# Reading a nanobody interface on a DUF4440 protein

The surface this nanobody covers is mostly helical, with glutamates, a lysine and a glutamine surrounding a leucine, and a loop and strand running alongside. It belongs to a DUF4440 domain-containing protein from Desulfovibrionaceae.

Target sequence: MIDQDNAGKELRDKIEMYRESIIHADKPELAEQVWDTAPETSFIHPRGHERGWEAIRDNFYTKTMANTFSRRELRLTGEPIIHLYGDAAVAEFDWEFTATRRADNGERHTSGRESQIYVRRPGRGWRLVHVHYSGPAATA

Starting nanobody: QVQLQESGGGLVQPGGSLRLSCAASGDVSSILIMGWYRQSPGKQRELVATINSPGYPSHVYSVKGRFTISRENAKNAWYLQMNSLKPEDTGVYYCHALTRSFKSSWGQGTQVTVSS

Computed backbone of the complex, before any changes:
């Protein structure tokens, strides 16, 4: 049991900063410190597939989050499950999202499930390289 | 509160270098992320680089390899080393602190002009 506590703590801090980056989508520093700001970074969500950091910044953070909602809350619905694979890690968690739309002041409430991939780079720490999220599991 | 003061701006020829400094005072231990922004004439202020508490930097693509953000812990100072400057780097550069309570503090800005 070496630095598993340290890596685990760093990754949980990154997941918390990811959560805060969405809540405070108008504070670009948060997302820039969470994500790997590279053209290979990607984000799959129910409305699209953002390829590269600039698409994530512009289409998700600016357009979908900051410009669409005046208030955002993101809550994890349980402890994240984190698996380490050397300099890579997978995080899995469920979430609830509530927000107030700017257009009509109406409330939006959604929930879903998410997988995240982090990579640790020398001198840069752990960085988020991929997110895939979807709505709740389908009931059959 | 956190107080920030930039220095080091000026006029430089294309290809030249400048080093911007940001001195922080007040509740410095509350700083989560330090950043440099710039505002070019007629454009919105844009984030250029950040550095977190452990010292891990991030830079936007347009300055990667040319600009380096760094921190000197003993002096509560942050720096932006700007090399291979281009005319499009001209603008007012602002130091910015984001606190652990997600509040922003801004410096007054320092002018950088890249021109022959």
């Amino acid at each position: 049991m070496i630095d598993q506590d340290n890596a685990g703590k760093e990754l949980r801090d990154k997941i918390e900063m990811y959560r805060e980056s969405i809540i405070h989508a108008d504070k670009p520093e948060l997302a820039e410190q969470v994500w790997d700001t590279a053209p290979e970074t990607s984000f799959i969500h129910p409305r699209g597939h953002e390829r590269g950091w600039e698409a994530i910044r512009d289409n998700f953070y600016t357009k979908t989050m900051a410009n669409t909602f005046s208030r955002r809350e993101l809550r994890l619905t349980g402890e994240p499950i984190i698996h380490l694979y050397g300099d890579a890690a997978v995080a899995e968690f469920d979430w609830e999202f509530t927000a107030t739309r700017r257009a009509d002041n109406g409330e939006r409430h959604t929930s879903g499930r998410e997988s995240q991939i982090y990579v640790r780079r020398p001198g840069r720490g752990w960085r988020l390289v991929h997110v895939h999220y979807s709505g709740p599991a389908a009931t059959a | 509160q956190v107080q920030l003061q930039e220095s080091g701006g000026g006029l430089v020829q294309p290809g030249g270098s400048l080093r911007l400094s940001c001195a922080a005072s007040g509740d410095v231990s509350s700083i989560l992320i330090m950043g440099w922004y710039r505002q070019s004439p007629g454009k919105q202020r844009e984030l250029v680089a950040t550095i977190n508490s452990p010292g891990y930097p991030s830079h936007v693509y347009s300055v990667k390899g040319r600009f380096t953000i760094s921190r000197e812990n003993a002096k509560n100072a942050w720096y932006l080393q700007m090399n291979s400057l281009k005319p499009e780097d001209t603008g007012v550069y602002y130091c910015h602190a984001l606190t652990r309570s997600f509040k922003s503090s801004w410096g007054q800005g320092t002018q950088v002009t890249v021109s022959s």

Numbering is sequential along each chain and follows no antibody scheme. Nothing here is measured in the laboratory: structures and binding effects are all computed predictions.

At the start, binder I33, Y37, L47, T50 and H96 gather around target E29. In CDR2, binder Y56 lies against target G123, R124 and G125, while L98 and F102 of CDR3 meet target L30. Each design mutates the parent sequence, meaning the best one so far.

## 1. I33L and F102I

What happens when I33L in CDR1 is combined with F102I in CDR3? Predicted affinity decreases sharply, and the parent sequence stays.

Binder I33 sits against target E29, L30 and Q33, and binder F102 covers target E20, H24 and L30. Both replacements are hydrophobic, but one moves a branch and the other removes a ring. The fit around target L30 may suffer, although the variant has no reliable bound structure and neither mutation can be blamed alone.

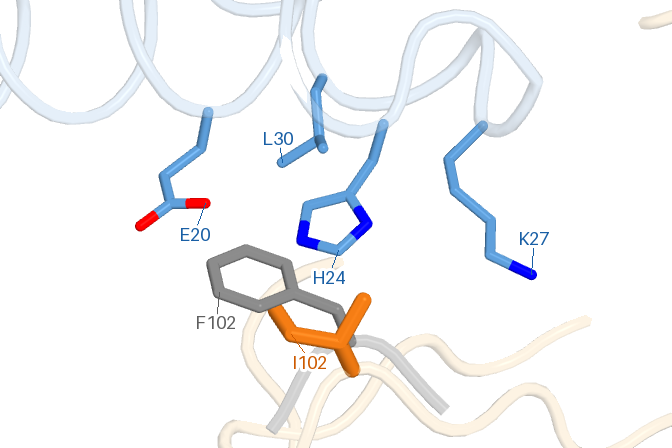
F102I is overlaid on the parent structure, with the old side chain gray, the new one orange, and target E20, H24, K27 and L30 blue. Only one of the repeated predictions is pictured each time, with dashes for its possible hydrogen bonds; the text goes by what most predictions agree on, which may be fewer bonds.

## 2. L32Y

How does an aromatic side chain in CDR1, L32Y, compare? The design ranks better, and Y32 enters the parent sequence.

Binder L32 only grazes target L30. Tyrosine rests against target M17, E20 and L30 and forms a hydrogen bond with E20. The gain plausibly comes from a ring that reaches more nonpolar surface while offering its hydroxyl to a carboxylate.

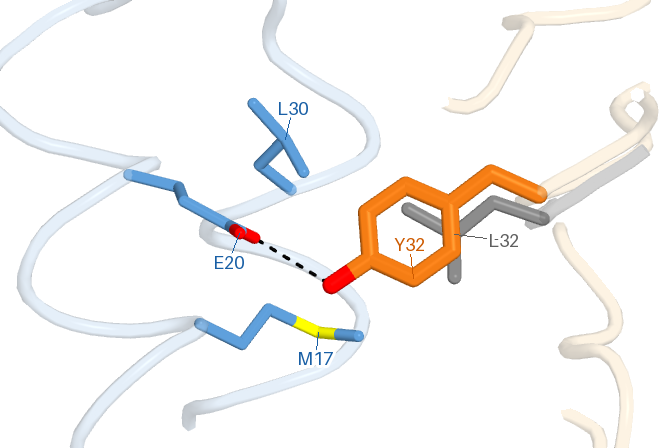
L32Y is shown with target M17, E20 and L30.

## 3. Y56V

And what of exchanging a ring for a small branched side chain in CDR2, with Y56V? Predicted binding is greatly reduced, so Y56 stays.

Binder Y56 lies along target G123, R124 and G125 and has a backbone hydrogen bond with target Q33. Glycines leave the main chain exposed for a flat ring to rest on. Valine is probably too short to cover that surface, though the variant cannot be placed with confidence.

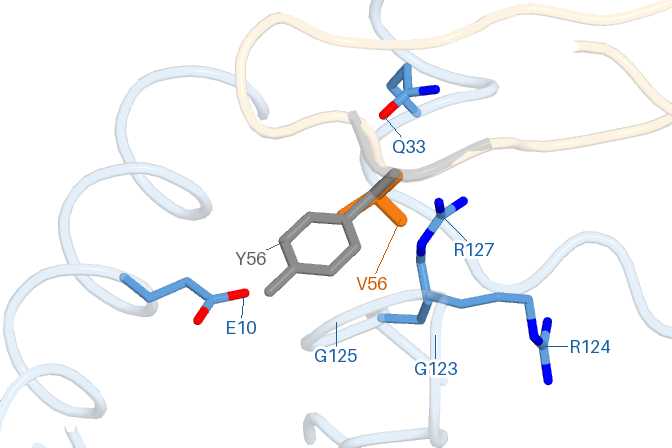
Y56V is laid onto the parent structure near target Q33, G123, R124 and G125.

## 4. Y32R and S58D

What do two new charges do, Y32R in CDR1 and S58D in CDR2? Together they are predicted to impair binding severely, and neither is kept.

Arginine removes the ring that meets target M17, E20 and L30. In the parent sequence, binder S58 hydrogen-bonds to target R127 and E32, including the E32 backbone, so aspartate would bring one acid close to another. Either change could be responsible, and no dependable model of the complex separates them.

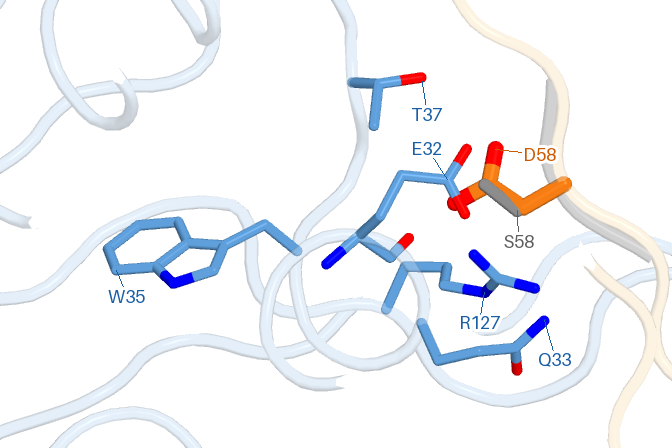
S58D is superimposed on the parent structure beside target E32, Q33, T37 and R127.

## 5. Y56N

How does a polar side chain fare in CDR2, with Y56N? It ranks far worse, leaving the parent sequence as it is.

The new contacts are unknown because the binding arrangement is uncertain. Asparagine differs from valine in polarity, yet both lack the broad face that tyrosine lays on target G123, R124 and G125. Size and shape therefore seem the likelier requirement.

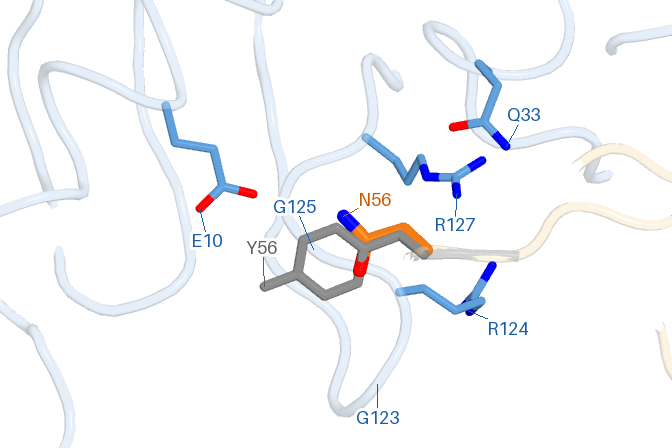
Y56N is overlaid on the parent structure by target Q33, G123, R124 and G125.

## 6. H59K

What follows from H59K, further along CDR2? Predicted affinity is much lower, and H59 is retained.

Binder H59 has backbone hydrogen bonds with target E32 and T37. Such bonds could in principle survive a change of side chain, yet the lysine variant yields no trustworthy complex. The contacts do not explain this result.

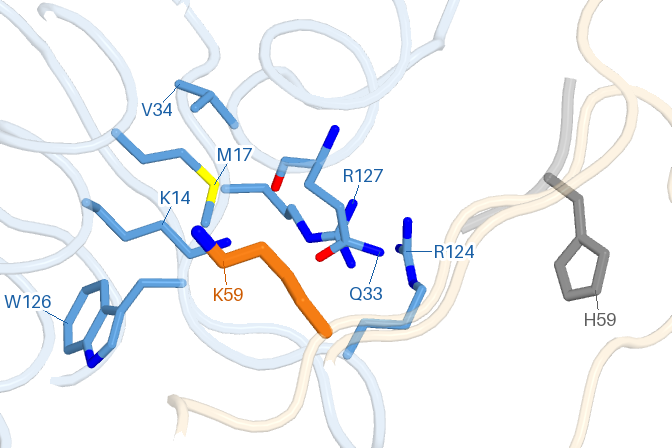
H59K is laid onto the parent structure, with target Q33, V34, R124 and R127 among the residues drawn.

## 7. F102Y

What difference does one hydroxyl make in CDR3, with F102Y? Predicted binding is strongly reduced, and the parent sequence keeps F102.

Phenylalanine fits against target E20, H24 and L30, whereas the tyrosine variant has no convincing placement. Since the ring is preserved, the old contacts offer no clear reason for so large a loss.

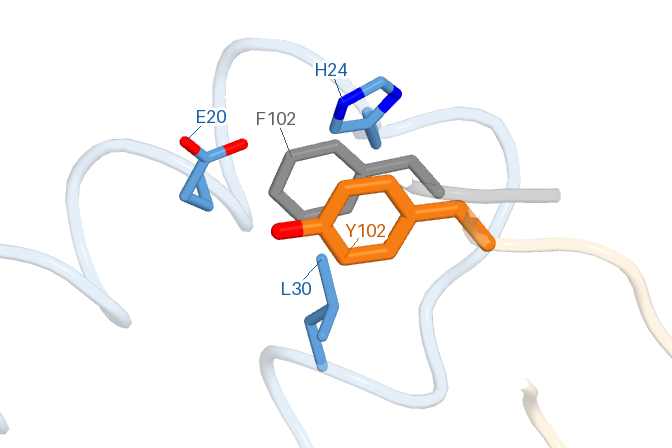
F102Y appears beside target E20, H24 and L30.

## 8. L98H

Where does L98H, also in CDR3, leave the design? It ranks far worse and is set aside.

Binder L98 nestles against target K27, E29 and L30. Even charged residues have hydrocarbon stems, and these can form a nonpolar seat with the target leucine. A flat, polar histidine may suit it poorly, although the variant's position is too uncertain to confirm this.

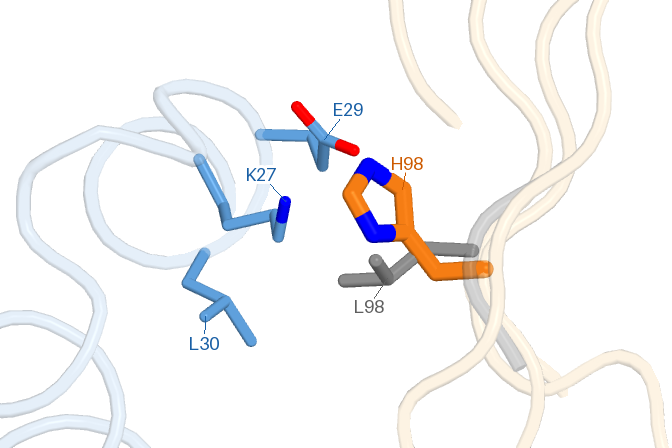
L98H is superimposed on the parent structure next to target K27, E29 and L30.

## 9. N52D

What if an amide in CDR2 becomes an acid, with N52D? Predicted affinity increases, and D52 joins Y32 in the parent sequence.

Binder D52 still touches target Q33 but lacks the hydrogen bond that N52 makes there. Binder Y37 also loses contact with target P28, while binder K64 is no longer close to the like charge of target R124. A better charge balance may outweigh the losses, but the local contacts alone do not account for the gain.

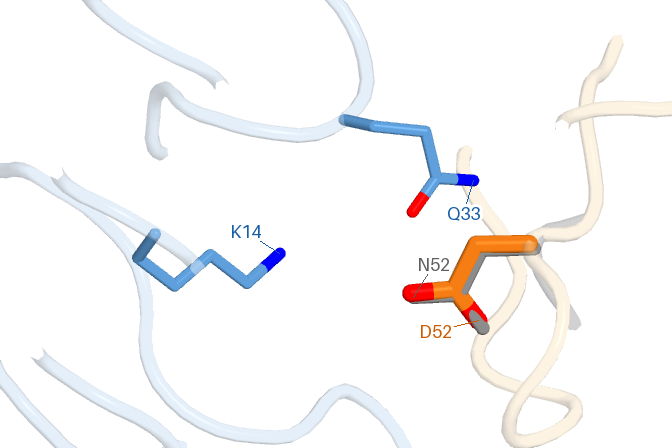
N52D is shown with target K14 and Q33.

## 10. H96K and F102Y

How do H96K and F102Y behave together in CDR3? Predicted binding is essentially unchanged, so neither is carried forward.

At target E29, a salt bridge from binder K96 replaces the histidine's hydrogen bond. Binder Y102 keeps the ring contacts and adds a hydrogen bond to target E20. Elsewhere, packing against target E29 passes from binder L98 to Y37, and binder K64 again approaches target R124.

F102Y is tolerated here, unlike in design 7, so its effect appears to depend on the rest of the sequence.

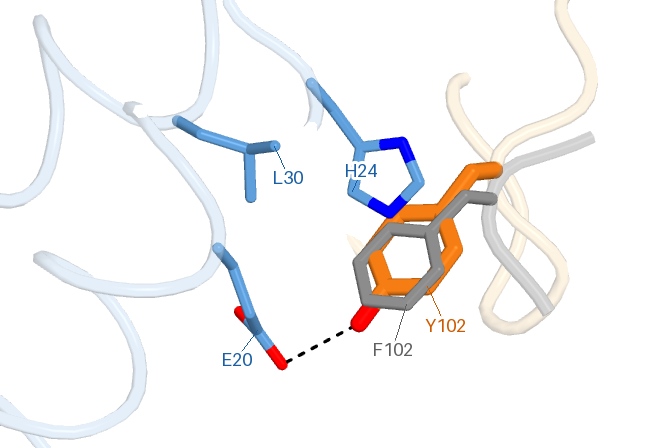
F102Y is drawn among target E20, H24 and L30.

## 11. F102Y and S104D

What if F102Y is paired with the nearby S104D instead? The design ranks about the same, and the parent sequence stands.

Binder S104 hardly reaches target K27, whereas aspartate forms a salt bridge with it. Binder Y102 again hydrogen-bonds to target E20. However, binder D104 lies near target E29 and binder K64 near target R124, and these like charges may offset the new bonds.

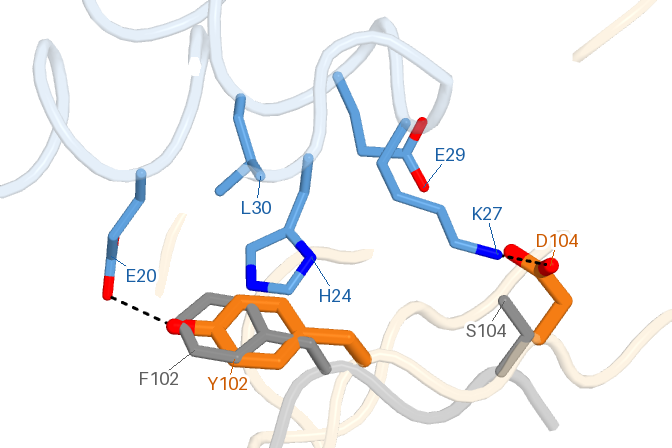
F102Y and S104D are shown with target E20, H24, K27, E29 and L30.

## 12. Y56L and F102W

What comes of Y56L in CDR2 alongside F102W in CDR3? Predicted affinity decreases steeply, and both mutations are dropped.

Leucine removes the ring from target G123, R124 and G125, while tryptophan may crowd target E20, H24 and L30. The result agrees with the other Y56 replacements, but no credible complex emerges and the effect of tryptophan is not isolated.

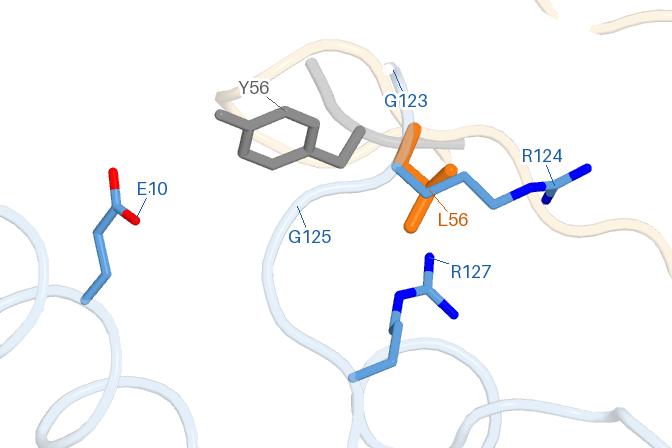
Y56L is overlaid on the parent structure near target G123, R124 and G125.

## 13. H96K and S104D

How do the CDR3 charges H96K and S104D fare as a pair? Predicted binding is improved, and both enter the parent sequence.

Where binder H96 offers a hydrogen bond, K96 lies against target E29 and forms a salt bridge. Binder D104 turns serine's glancing contact with target K27 into packing and a salt bridge. The pair thus complements neighboring opposite charges on the target. Neither mutation is tested alone, so the advantage over designs 10 and 11 could reflect their partnership, the retention of F102, or both.

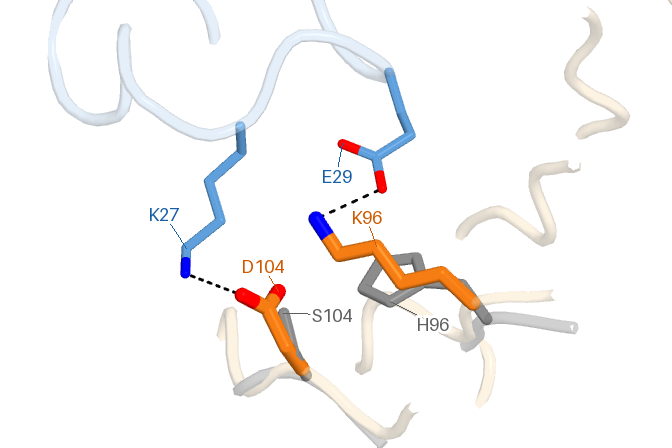
H96K and S104D appear with target K27 and E29.

## 14. D52Q

What does a longer, neutral side chain do in CDR2, with D52Q? Predicted affinity is lower, so D52 stays.

Binder Q52 touches target M17 rather than Q33, and binder I33 loses its own contact with M17. Glutamine may be displacing a useful neighbor. Since aspartate outranks both amides at this position, its negative charge may also matter.

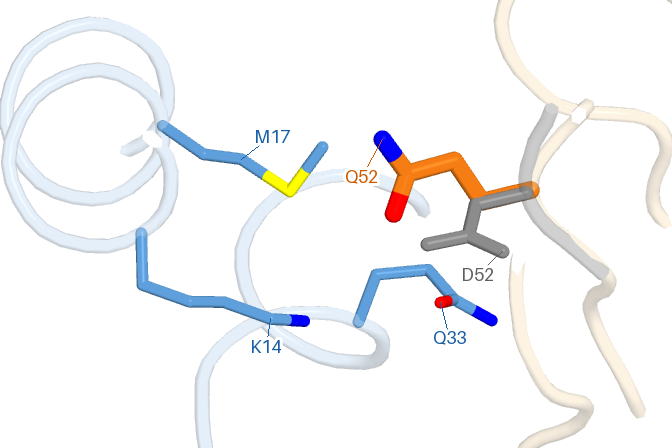
D52Q is shown beside target K14, M17 and Q33.

## 15. D52N and K96H

What happens when D52N and K96H restore two starting residues? The pair is predicted to impair binding and is not adopted.

Binder N52 regains its hydrogen bond to target Q33, but binder T50 loses its backbone bond to that residue. At target E29, binder H96 makes a hydrogen bond in place of lysine's packing and salt bridge. The charged residues seem preferable, though their separate shares cannot be read here.

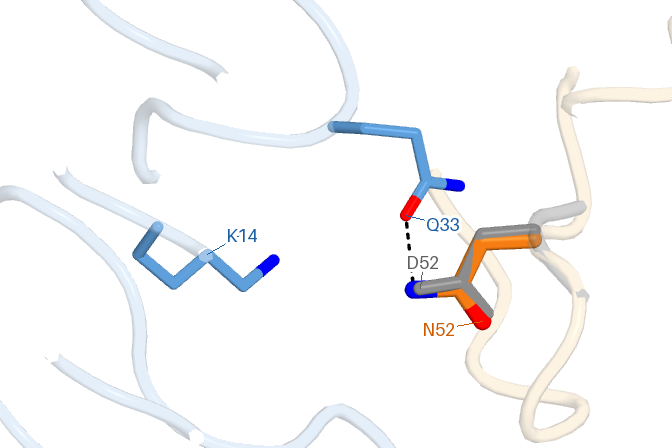
D52N is drawn with target K14 and Q33.

## What does this target want from a binder?

The best overall is design 13, which carries L32Y, N52D, H96K and S104D. It ranks far better than the start, and its interface is predicted with confidence.

Final nanobody: QVQLQESGGGLVQPGGSLRLSCAASGDVSSIYIMGWYRQSPGKQRELVATIDSPGYPSHVYSVKGRFTISRENAKNAWYLQMNSLKPEDTGVYYCKALTRSFKDSWGQGTQVTVSS

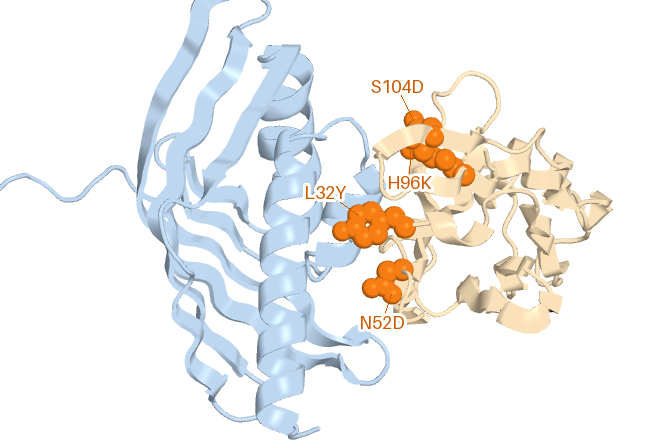
The whole final complex shows the target in pale blue and the binder in pale orange, with side chains that differ from the start as orange spheres.

The predictions favor a closely fitted cover over target L30, made from binder Y32, I33, L98 and F102, with Y32 also hydrogen-bonding to target E20. Beside it they favor paired charges: binder K96 for target E29 and binder D104 for target K27. In CDR2 they prefer tyrosine at 56 against target G123 to G125, and a short acid at 52 beside target Q33. Binder Y37, L47, T50 and S58 supply supporting contacts along target E29 to Q33.

The predictions argue against smaller, nonaromatic residues at binder position 56, histidine at 98, lysine at 59 and amides at 52. They also disfavor the pairs I33L with F102I and Y32R with S58D. Phenylalanine remains the safest choice at 102, since no design that replaces it ranks better than its parent sequence, even with an added hydrogen bond.